# Side-chain swaps in a minibinder against ribosomal protein bL21

The target was the bacterial large ribosomal subunit protein bL21.

Target sequence: MYAVINFKGHQYKVKEGDKFVVNRLETEEGKNLTVKEVLMTFDEAETDIKVGHPFVEGGKVELKVLSHRLGDKIRVFKMKAKKRYMRNKGHRQNETVVEVVKIG

Starting binder: SSEELAEIIFVAAIVGNSRRGMERTLDAYKREITAEEAIRILEEMAEEDRRYPRVIRALIRVVEEREREEQQ

A model of the two together, with the target as the first chain:
Amino acid sequence: MYAVINFKGHQYKVKEGDKFVVNRLETEEGKNLTVKEVLMTFDEAETDIKVGHPFVEGGKVELKVLSHRLGDKIRVFKMKAKKRYMRNKGHRQNETVVEVVKIG
Amino acid sequence: SSEELAEIIFVAAIVGNSRRGMERTLDAYKREITAEEAIRILEEMAEEDRRYPRVIRALIRVVEEREREEQQ
Repeated sequence: MYAVINFKGHQYKVKEGDKFVVNRLETEEGKNLTVKEVLMTFDEAETDIKVGHPFVEGGKVELKVLSHRLGDKIRVFKMKAKKRYMRNKGHRQNETVVEVVKIG
Repeated sequence: SSEELAEIIFVAAIVGNSRRGMERTLDAYKREITAEEAIRILEEMAEEDRRYPRVIRALIRVVEEREREEQQ
């Protein structure tokens, strides 16, 4: 079963067991969150499709906070014609990894 | 409203994981589209999407249903 959710201004297509990364949350590692802004749910066979207006009534997705971390370094450069030096361009976003525990 | 129609196209683009669908969504936000245009866009997306075409067709029904509600 899949859900399309609205979470912290972003939309995600998720299924149970999925892990995804969001901007750092204040929720402690090991704690759960409930997302009620569920835009739709559907199964892989497309036999049970629910669309929200704007949110599916009684819809929820439970997320578990797995960890908080700094993200990977982001490099911004023009490579081909003008590469000279790569400075320490370490910019890392504060991130939280979450897991989809339950849909429904 | 035109913004609500664009949101439905956006959901369809997420379901299909479609770069072209995201381009259509952005265009729909920039102009005031009609329900007929939104249905046409969604029909094209359903024909192009090989994974969840029936999910996208369900979104067409949502557009039709919301049009009826606005006329009440």

All structures and binding outcomes here were computed, with no measured affinities behind them.

Round 1. Swapping binder glutamate 7 to glutamine and leucine 59 to methionine was predicted to strengthen binding. Glu7, in helix 1, had made no lasting contact, whereas Gln7 lay against target Pro54 and hydrogen-bonded to its backbone. In helix 4, the flexible Met59 kept leucine's contact with target Val51 and also reached target Met40. Both swaps were kept.

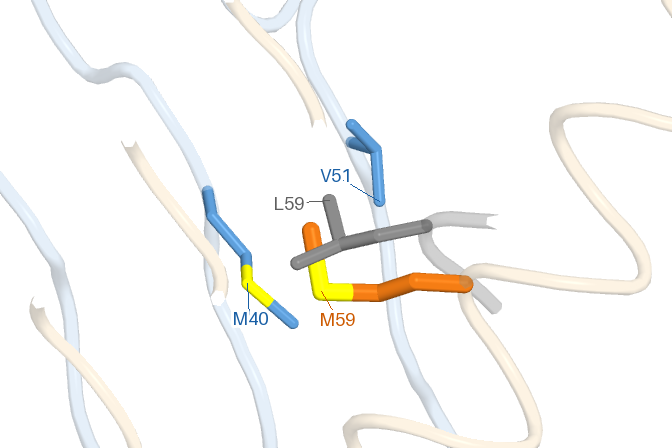
Leucine 59 to methionine near target Met40 and Val51, with the old side chain gray, the new one orange and target residues blue. In every panel, a dashed line is a polar contact in that particular model; only those that persist from model to model count as bonds in the text.

Round 2. With binder glutamate 4 to threonine, isoleucine 14 to lysine and arginine 66 to glutamine, predicted binding was far weaker. No reliable placement of the binder emerged. Lysine put a charge where Ile14 had touched target Val4 and Gln11, and glutamine may have been too short to replace Arg66's hydrogen bonds to target His53 and the backbone of Val51 and Gly52.

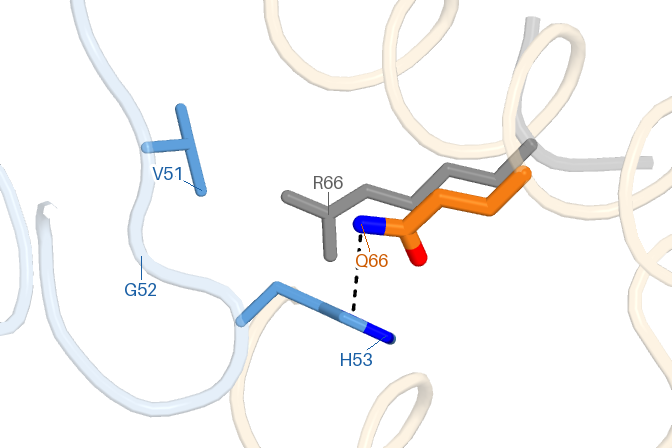
Arginine 66 to glutamine, with target Val51, Gly52 and His53.

Round 3. Binder glutamate 4 to asparagine and phenylalanine 10 to leucine gave higher predicted affinity, and both were carried forward. Asn4 grazed target His53, while Leu10 in helix 1 rested on target Gln11 as phenylalanine had. Elsewhere, binder Tyr52 reached target Tyr2, and binder Arg54 hydrogen-bonded through backbone to target Glu46. Neither swap could be credited alone.

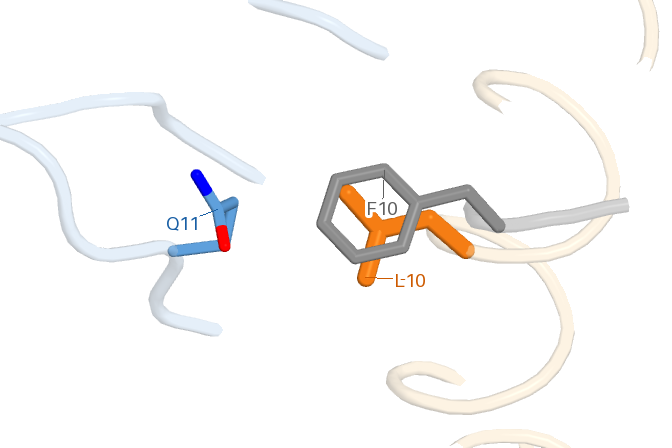
Phenylalanine 10 to leucine, with target Gln11.

Round 4. Binder isoleucine 8 to leucine, isoleucine 14 to phenylalanine and methionine 59 to leucine produced a design superior by the score. Phe14 extended isoleucine's contact with target Val4 and Gln11 along the strand to Tyr12 and Lys13, adding a backbone hydrogen bond to the latter. Leu59 met target Met40 and Val51, and Leu8 brushed Val51. The broader nonpolar coverage probably helped, and this became the best design so far.

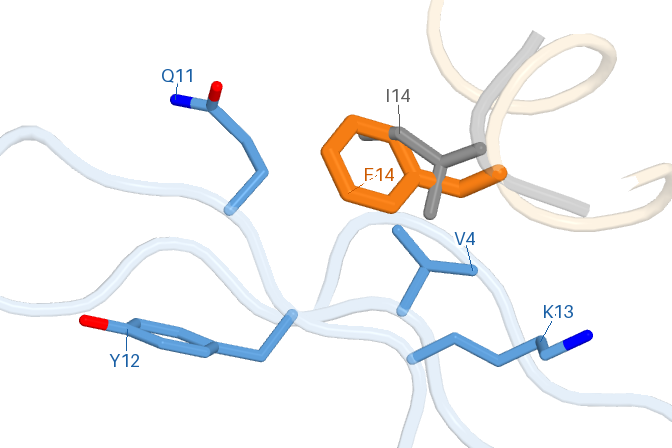
Isoleucine 14 to phenylalanine, with target Val4, Gln11, Tyr12 and Lys13.

Round 5. Predicted affinity was much lower after binder glutamine 7 to leucine, valine 15 to isoleucine and leucine 59 to glutamate. The complex could not be modelled with confidence. Leucine's side chain could not replace Gln7's hydrogen bond to target Pro54, and a carboxylate probably suited nonpolar target Met40 and Val51 poorly.

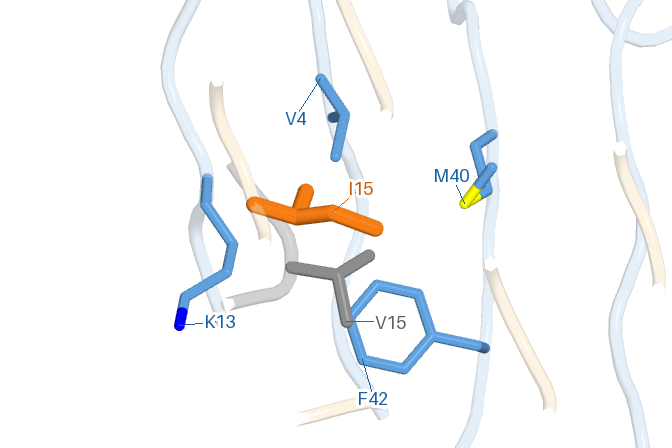
Valine 15 to isoleucine, with target Val4, Lys13, Met40 and Phe42.

Round 6. Binder leucine 10 to phenylalanine, phenylalanine 14 to leucine and valine 15 to glutamine were predicted to weaken binding sharply. Phe10 still met target Gln11, but Leu14 only skimmed the strand. Gln15 retained target Phe42 while losing Met40 and the backbone hydrogen bond to Lys13. The binder shifted, and its Gln7 left target Pro54.

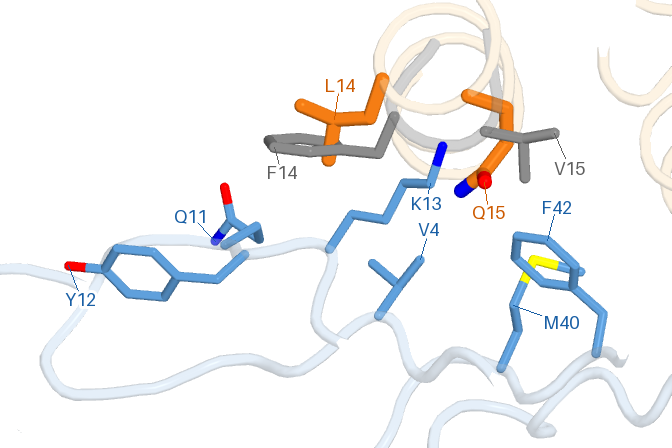
Phenylalanine 14 to leucine and valine 15 to glutamine, with target Val4, Gln11, Tyr12, Lys13, Met40 and Phe42.

Round 7. Binder glutamine 7 to methionine, phenylalanine 14 to serine and alanine 58 to methionine left predicted binding about level, and were not kept. Small Ser14 gave up most of phenylalanine's contact. Met7 traded target Pro54 for Gln11 and Leu39, Met58 met target Ile49 as alanine had, and binder Arg19 engaged target His10 and Gln11. These new contacts may have offset the losses.

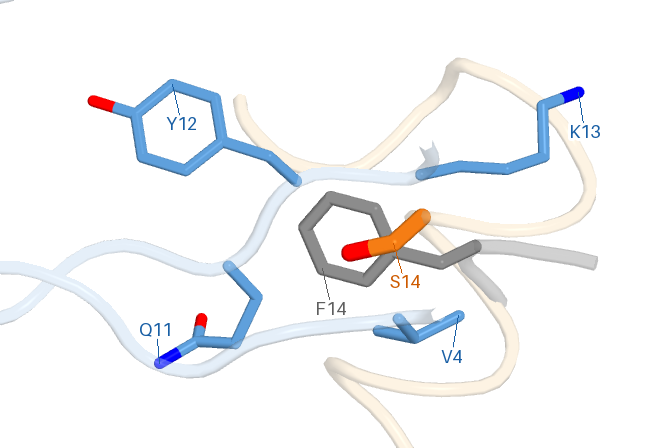
Phenylalanine 14 to serine, with target Val4, Gln11, Tyr12 and Lys13.

Round 8. With binder phenylalanine 14 to tryptophan and tyrosine 52 to asparagine, the design was far inferior by the score. Despite its size, Trp14 lost target Tyr12 and Lys13. In the loop before helix 4, Asn52 hydrogen-bonded to target Glu46 but gave up the tyrosine ring's contacts with target Phe42 and Glu44, probably a poor exchange.

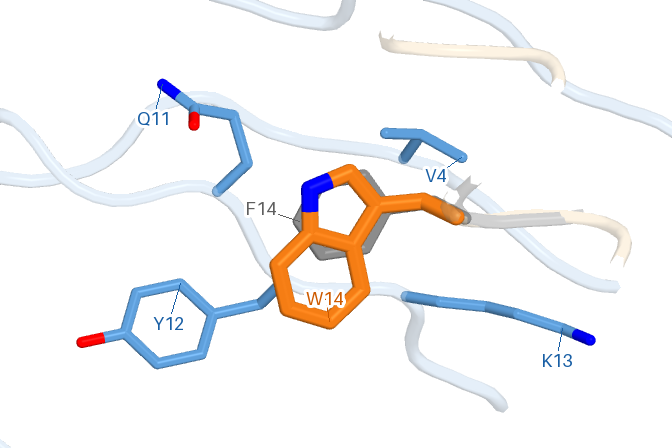
Phenylalanine 14 to tryptophan, with target Val4, Gln11, Tyr12 and Lys13.

Round 9. Predicted binding was stronger with binder phenylalanine 14 to isoleucine, glutamate 44 to leucine, valine 62 to alanine and glutamate 64 to arginine. Ile14 covered the same target residues as phenylalanine, without its backbone hydrogen bond. Ala62 eased away from target Val51, binder Leu44 and Arg64 made no stable contact, and binder Glu69 gained a hydrogen bond to target His53. The contacts did not clearly explain the gain. All four swaps entered the best design so far.

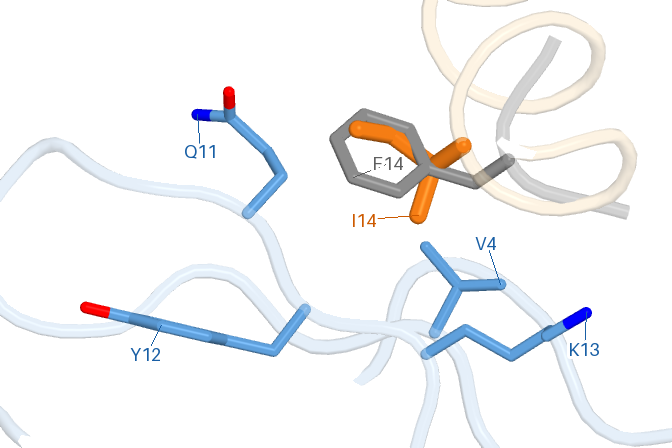
Phenylalanine 14 to isoleucine, with target Val4, Gln11, Tyr12 and Lys13.

Round 10. Binder isoleucine 14 to threonine and tyrosine 52 to methionine lowered predicted affinity. The smaller Thr14 no longer reached target Lys13, while Met52 lost target Phe42 and scarcely met Glu46. Binder Val55 also left target Ile49. Reduced nonpolar contact was a plausible cause.

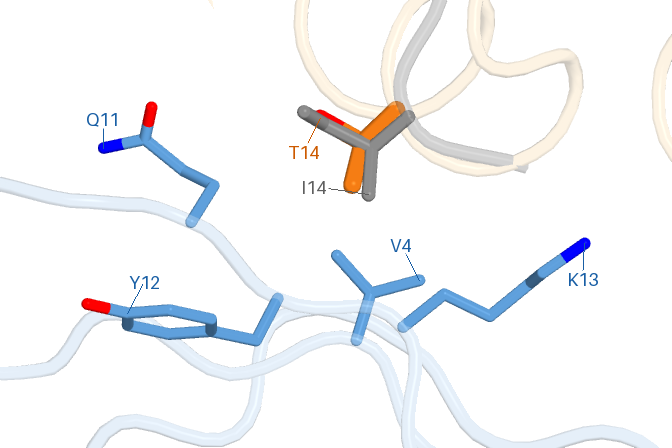
Isoleucine 14 to threonine, with target Val4, Gln11, Tyr12 and Lys13.

Round 11. Binder leucine 10 to phenylalanine, tyrosine 52 to alanine, arginine 66 to tyrosine and glutamate 69 to methionine made predicted binding much weaker. Phe10 kept target Gln11, but Ala52 fell short of target Phe42. Tyr66 and Met69 lost the hydrogen bonds to the target Gly52 backbone and His53, respectively, so both ends of helix 4 appeared less firmly held.

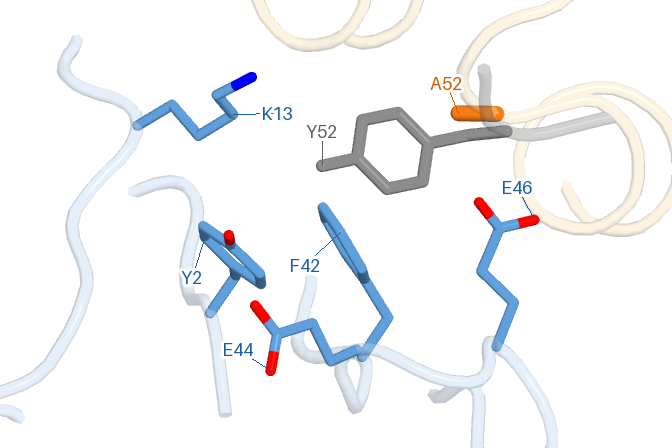
Tyrosine 52 to alanine, with target Tyr2, Lys13, Phe42, Glu44 and Glu46.

Round 12. Predicted affinity was essentially unchanged by binder valine 11 to isoleucine and arginine 51 to serine, and neither was adopted. Ile11 kept target Leu39 and Met40 but lost Val4. Ser51 removed a positive charge near target Lys13, although any relief of repulsion brought no net benefit.

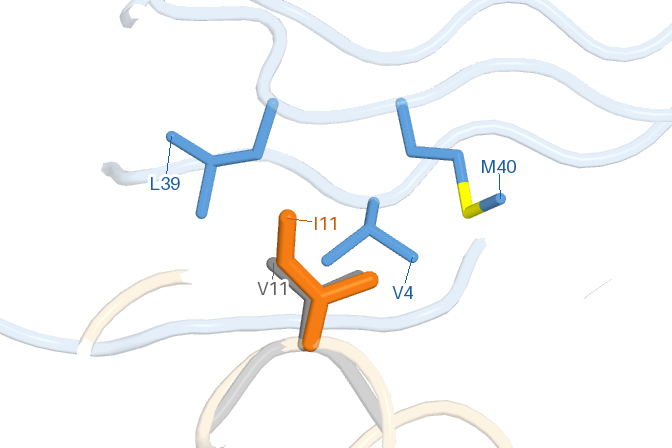
Valine 11 to isoleucine, with target Val4, Leu39 and Met40.

Round 13. Binder tyrosine 52 to aspartate and valine 55 to isoleucine were predicted to weaken binding greatly. Asp52 lost target Phe42 and brought a like charge near target Glu46. Ile55 retained valine's contacts with target Met40, Phe42, Glu46 and Ile49, but the backbone hydrogen bonds from binder positions 54 and 55 to Glu46 disappeared, suggesting a loosened hold on that loop.

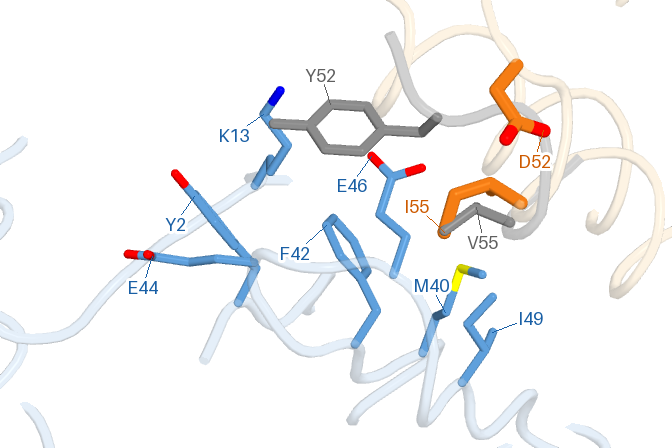
Valine 55 to isoleucine and tyrosine 52 to aspartate, with target Tyr2, Lys13, Met40, Phe42, Glu44, Glu46 and Ile49.

Round 14. Binder valine 11 to isoleucine, aspartate 27 to glutamate and glutamate 67 to aspartate scored about the same as the best design so far, which was retained. Ile11 again lost only target Val4, and the two acidic positions stayed clear of the target. Position 11 thus seemed to tolerate either branched side chain.

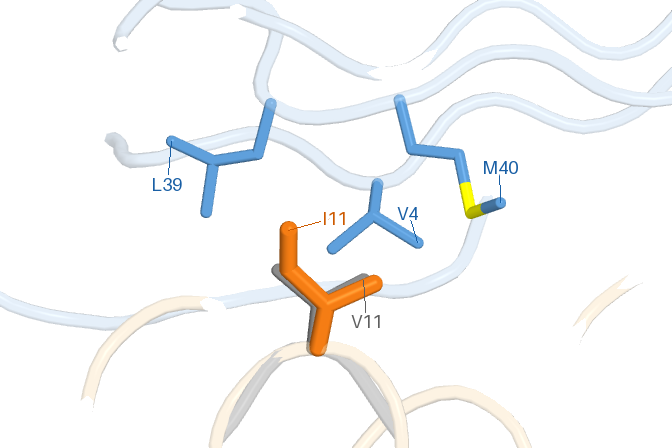
Valine 11 to isoleucine, with target Val4, Leu39 and Met40.

Round 15. After binder leucine 8 to isoleucine and leucine 10 to phenylalanine, predicted affinity was lower. Ile8 lost a faint contact with target Val51, and Phe10 still met target Gln11. Binder Gln7 lost its hydrogen bond to target Pro54 and binder Ile14 left target Tyr12, suggesting that helix 1 sat less well.

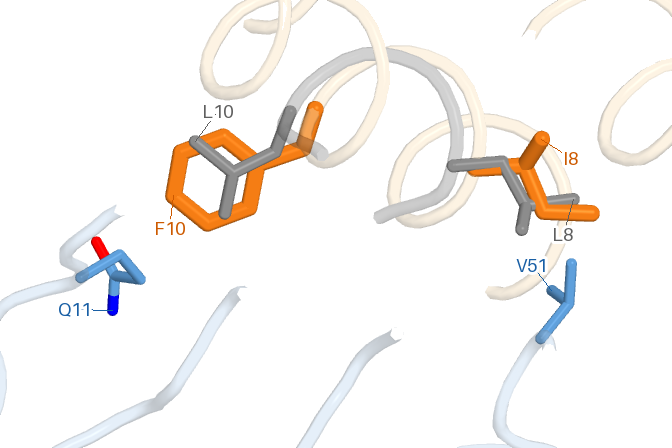
Leucine 10 to phenylalanine and leucine 8 to isoleucine, with target Gln11 and Val51.

Round 16. Binder valine 15 to tryptophan and arginine 66 to leucine gave a design far inferior by the score. Trp15 touched target Lys13 and Phe42 but lost the backbone hydrogen bond, and its bulk may have pulled binder Ile14 off target Val4 and Tyr12. Nonpolar Leu66 could not replace arginine's hydrogen bond to target Gly52.

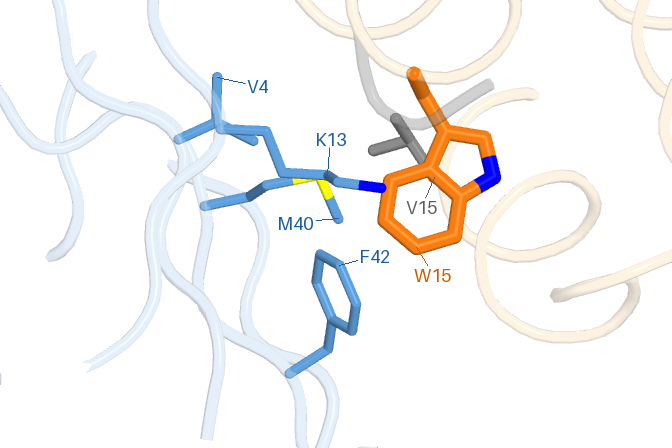
Valine 15 to tryptophan, with target Val4, Lys13, Met40 and Phe42.

Round 17. Predicted binding was weaker with binder valine 15 to isoleucine and proline 53 to tryptophan. Ile15 kept valine's interactions and added contact with target Val4, while Trp53 lost proline's light touch on target Glu46. Neighbouring binder Tyr52 left target Phe42 and Glu46 for a hydrogen bond to Lys13, a move that may have outweighed the added contact.

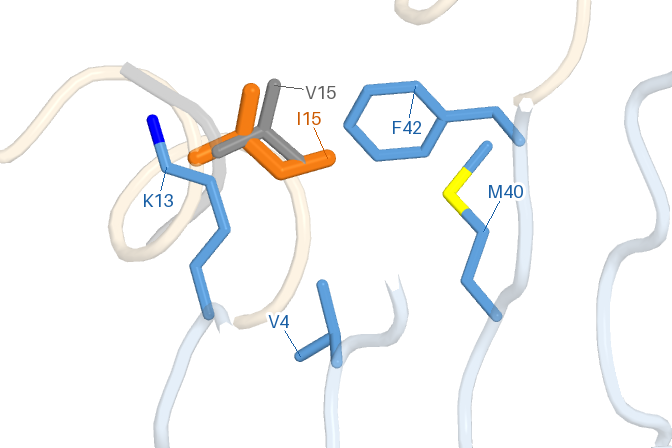
Valine 15 to isoleucine, with target Val4, Lys13, Met40 and Phe42.

Round 18. Binder isoleucine 14 to tryptophan, valine 15 to arginine and tyrosine 52 to phenylalanine lowered predicted affinity steeply. Trp14 only grazed target Lys13, and Arg15 made no lasting contact. Phe52 kept target Phe42 and Glu46 and added Tyr2 and Glu44, so the loss more likely arose in helix 1.

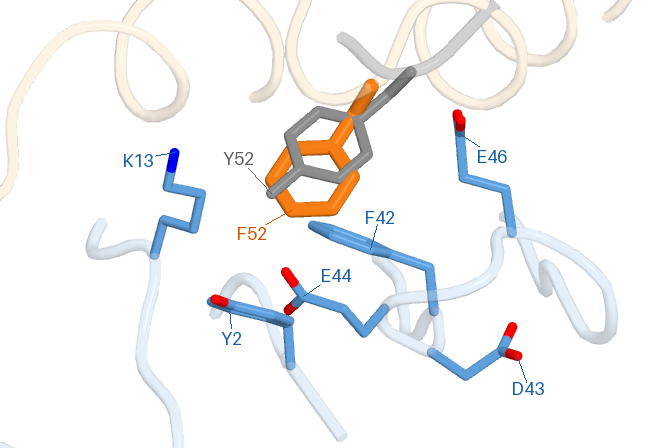
Tyrosine 52 to phenylalanine, with target Tyr2, Lys13, Phe42, Asp43, Glu44 and Glu46.

Round 19. With binder valine 15 to serine and alanine 62 to glycine, predicted binding was far weaker. Ser15 preserved the backbone hydrogen bond to target Lys13 and the Phe42 contact, while Gly62 lost a marginal contact with target Val51. Binder Gln7's hydrogen bond to target Pro54 and binder Ile14's contact with target Tyr12 also vanished. These changes hardly explained so large a drop; serine's smaller nonpolar surface or glycine's tendency to destabilize helices may have contributed.

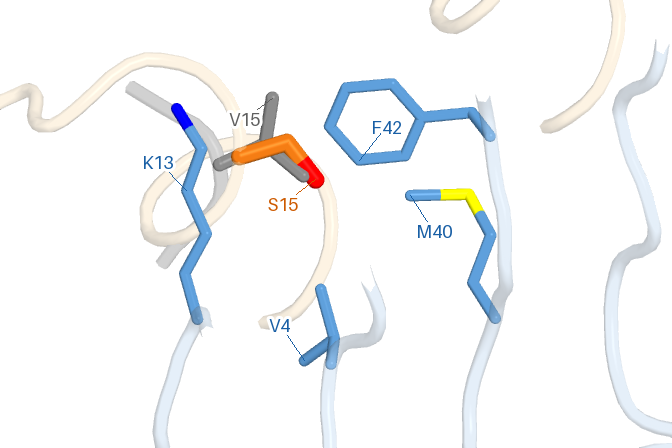
Valine 15 to serine, with target Val4, Lys13, Met40 and Phe42.

The best design overall came from round 9 and built on rounds 1, 3 and 4. It had a confidently modelled interface and was far superior to the start by the score. It differed by binder Asn4, Gln7, Leu8, Leu10, Leu44, Ala62 and Arg64, as positions 14 and 59 had returned to their original residues.

Final binder: SSENLAQLILVAAIVGNSRRGMERTLDAYKREITAEEAIRILELMAEEDRRYPRVIRALIRAVREREREEQQ

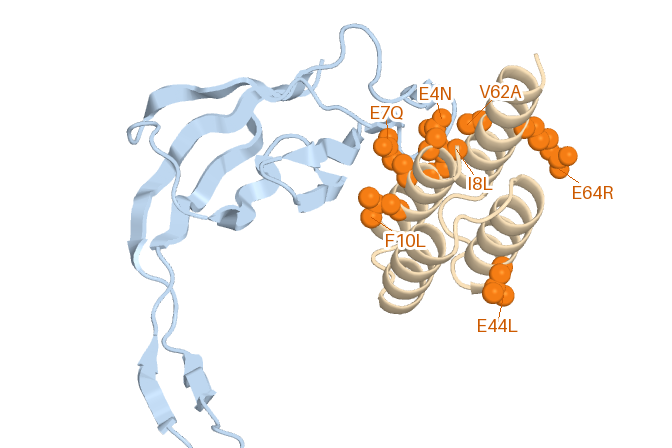
The whole final complex, with the target pale blue, the binder pale orange and side chains differing from the start as orange spheres.

The predictions favored a nonpolar face on binder helices 1 and 4, edged by hydrogen bonds, although no swap was tested alone. In helix 1, this meant leucine at 10 against target Gln11, valine or isoleucine at 11 against Leu39 and Met40, isoleucine or phenylalanine at 14 along Gln11 to Lys13, and compact valine at 15 against Phe42. Serine at 14 was tolerated alongside new contacts elsewhere. Binder Tyr52 supplied a ring for target Phe42, while binder Val55 and leucine or methionine at 59 covered target Met40, Ile49 and Val51. At the edges, the preferred polar partners were binder Gln7 for target Pro54, Arg66 for target Gly52 and Glu69 for target His53, with backbone hydrogen bonds from binder positions 15, 54 and 55 to target Lys13 and Glu46.

The predictions disfavored designs that replaced binder Val15 or Arg66, removed the ring at 52, restored phenylalanine at 10, put tryptophan at 14, or placed a charge at 14 or 59.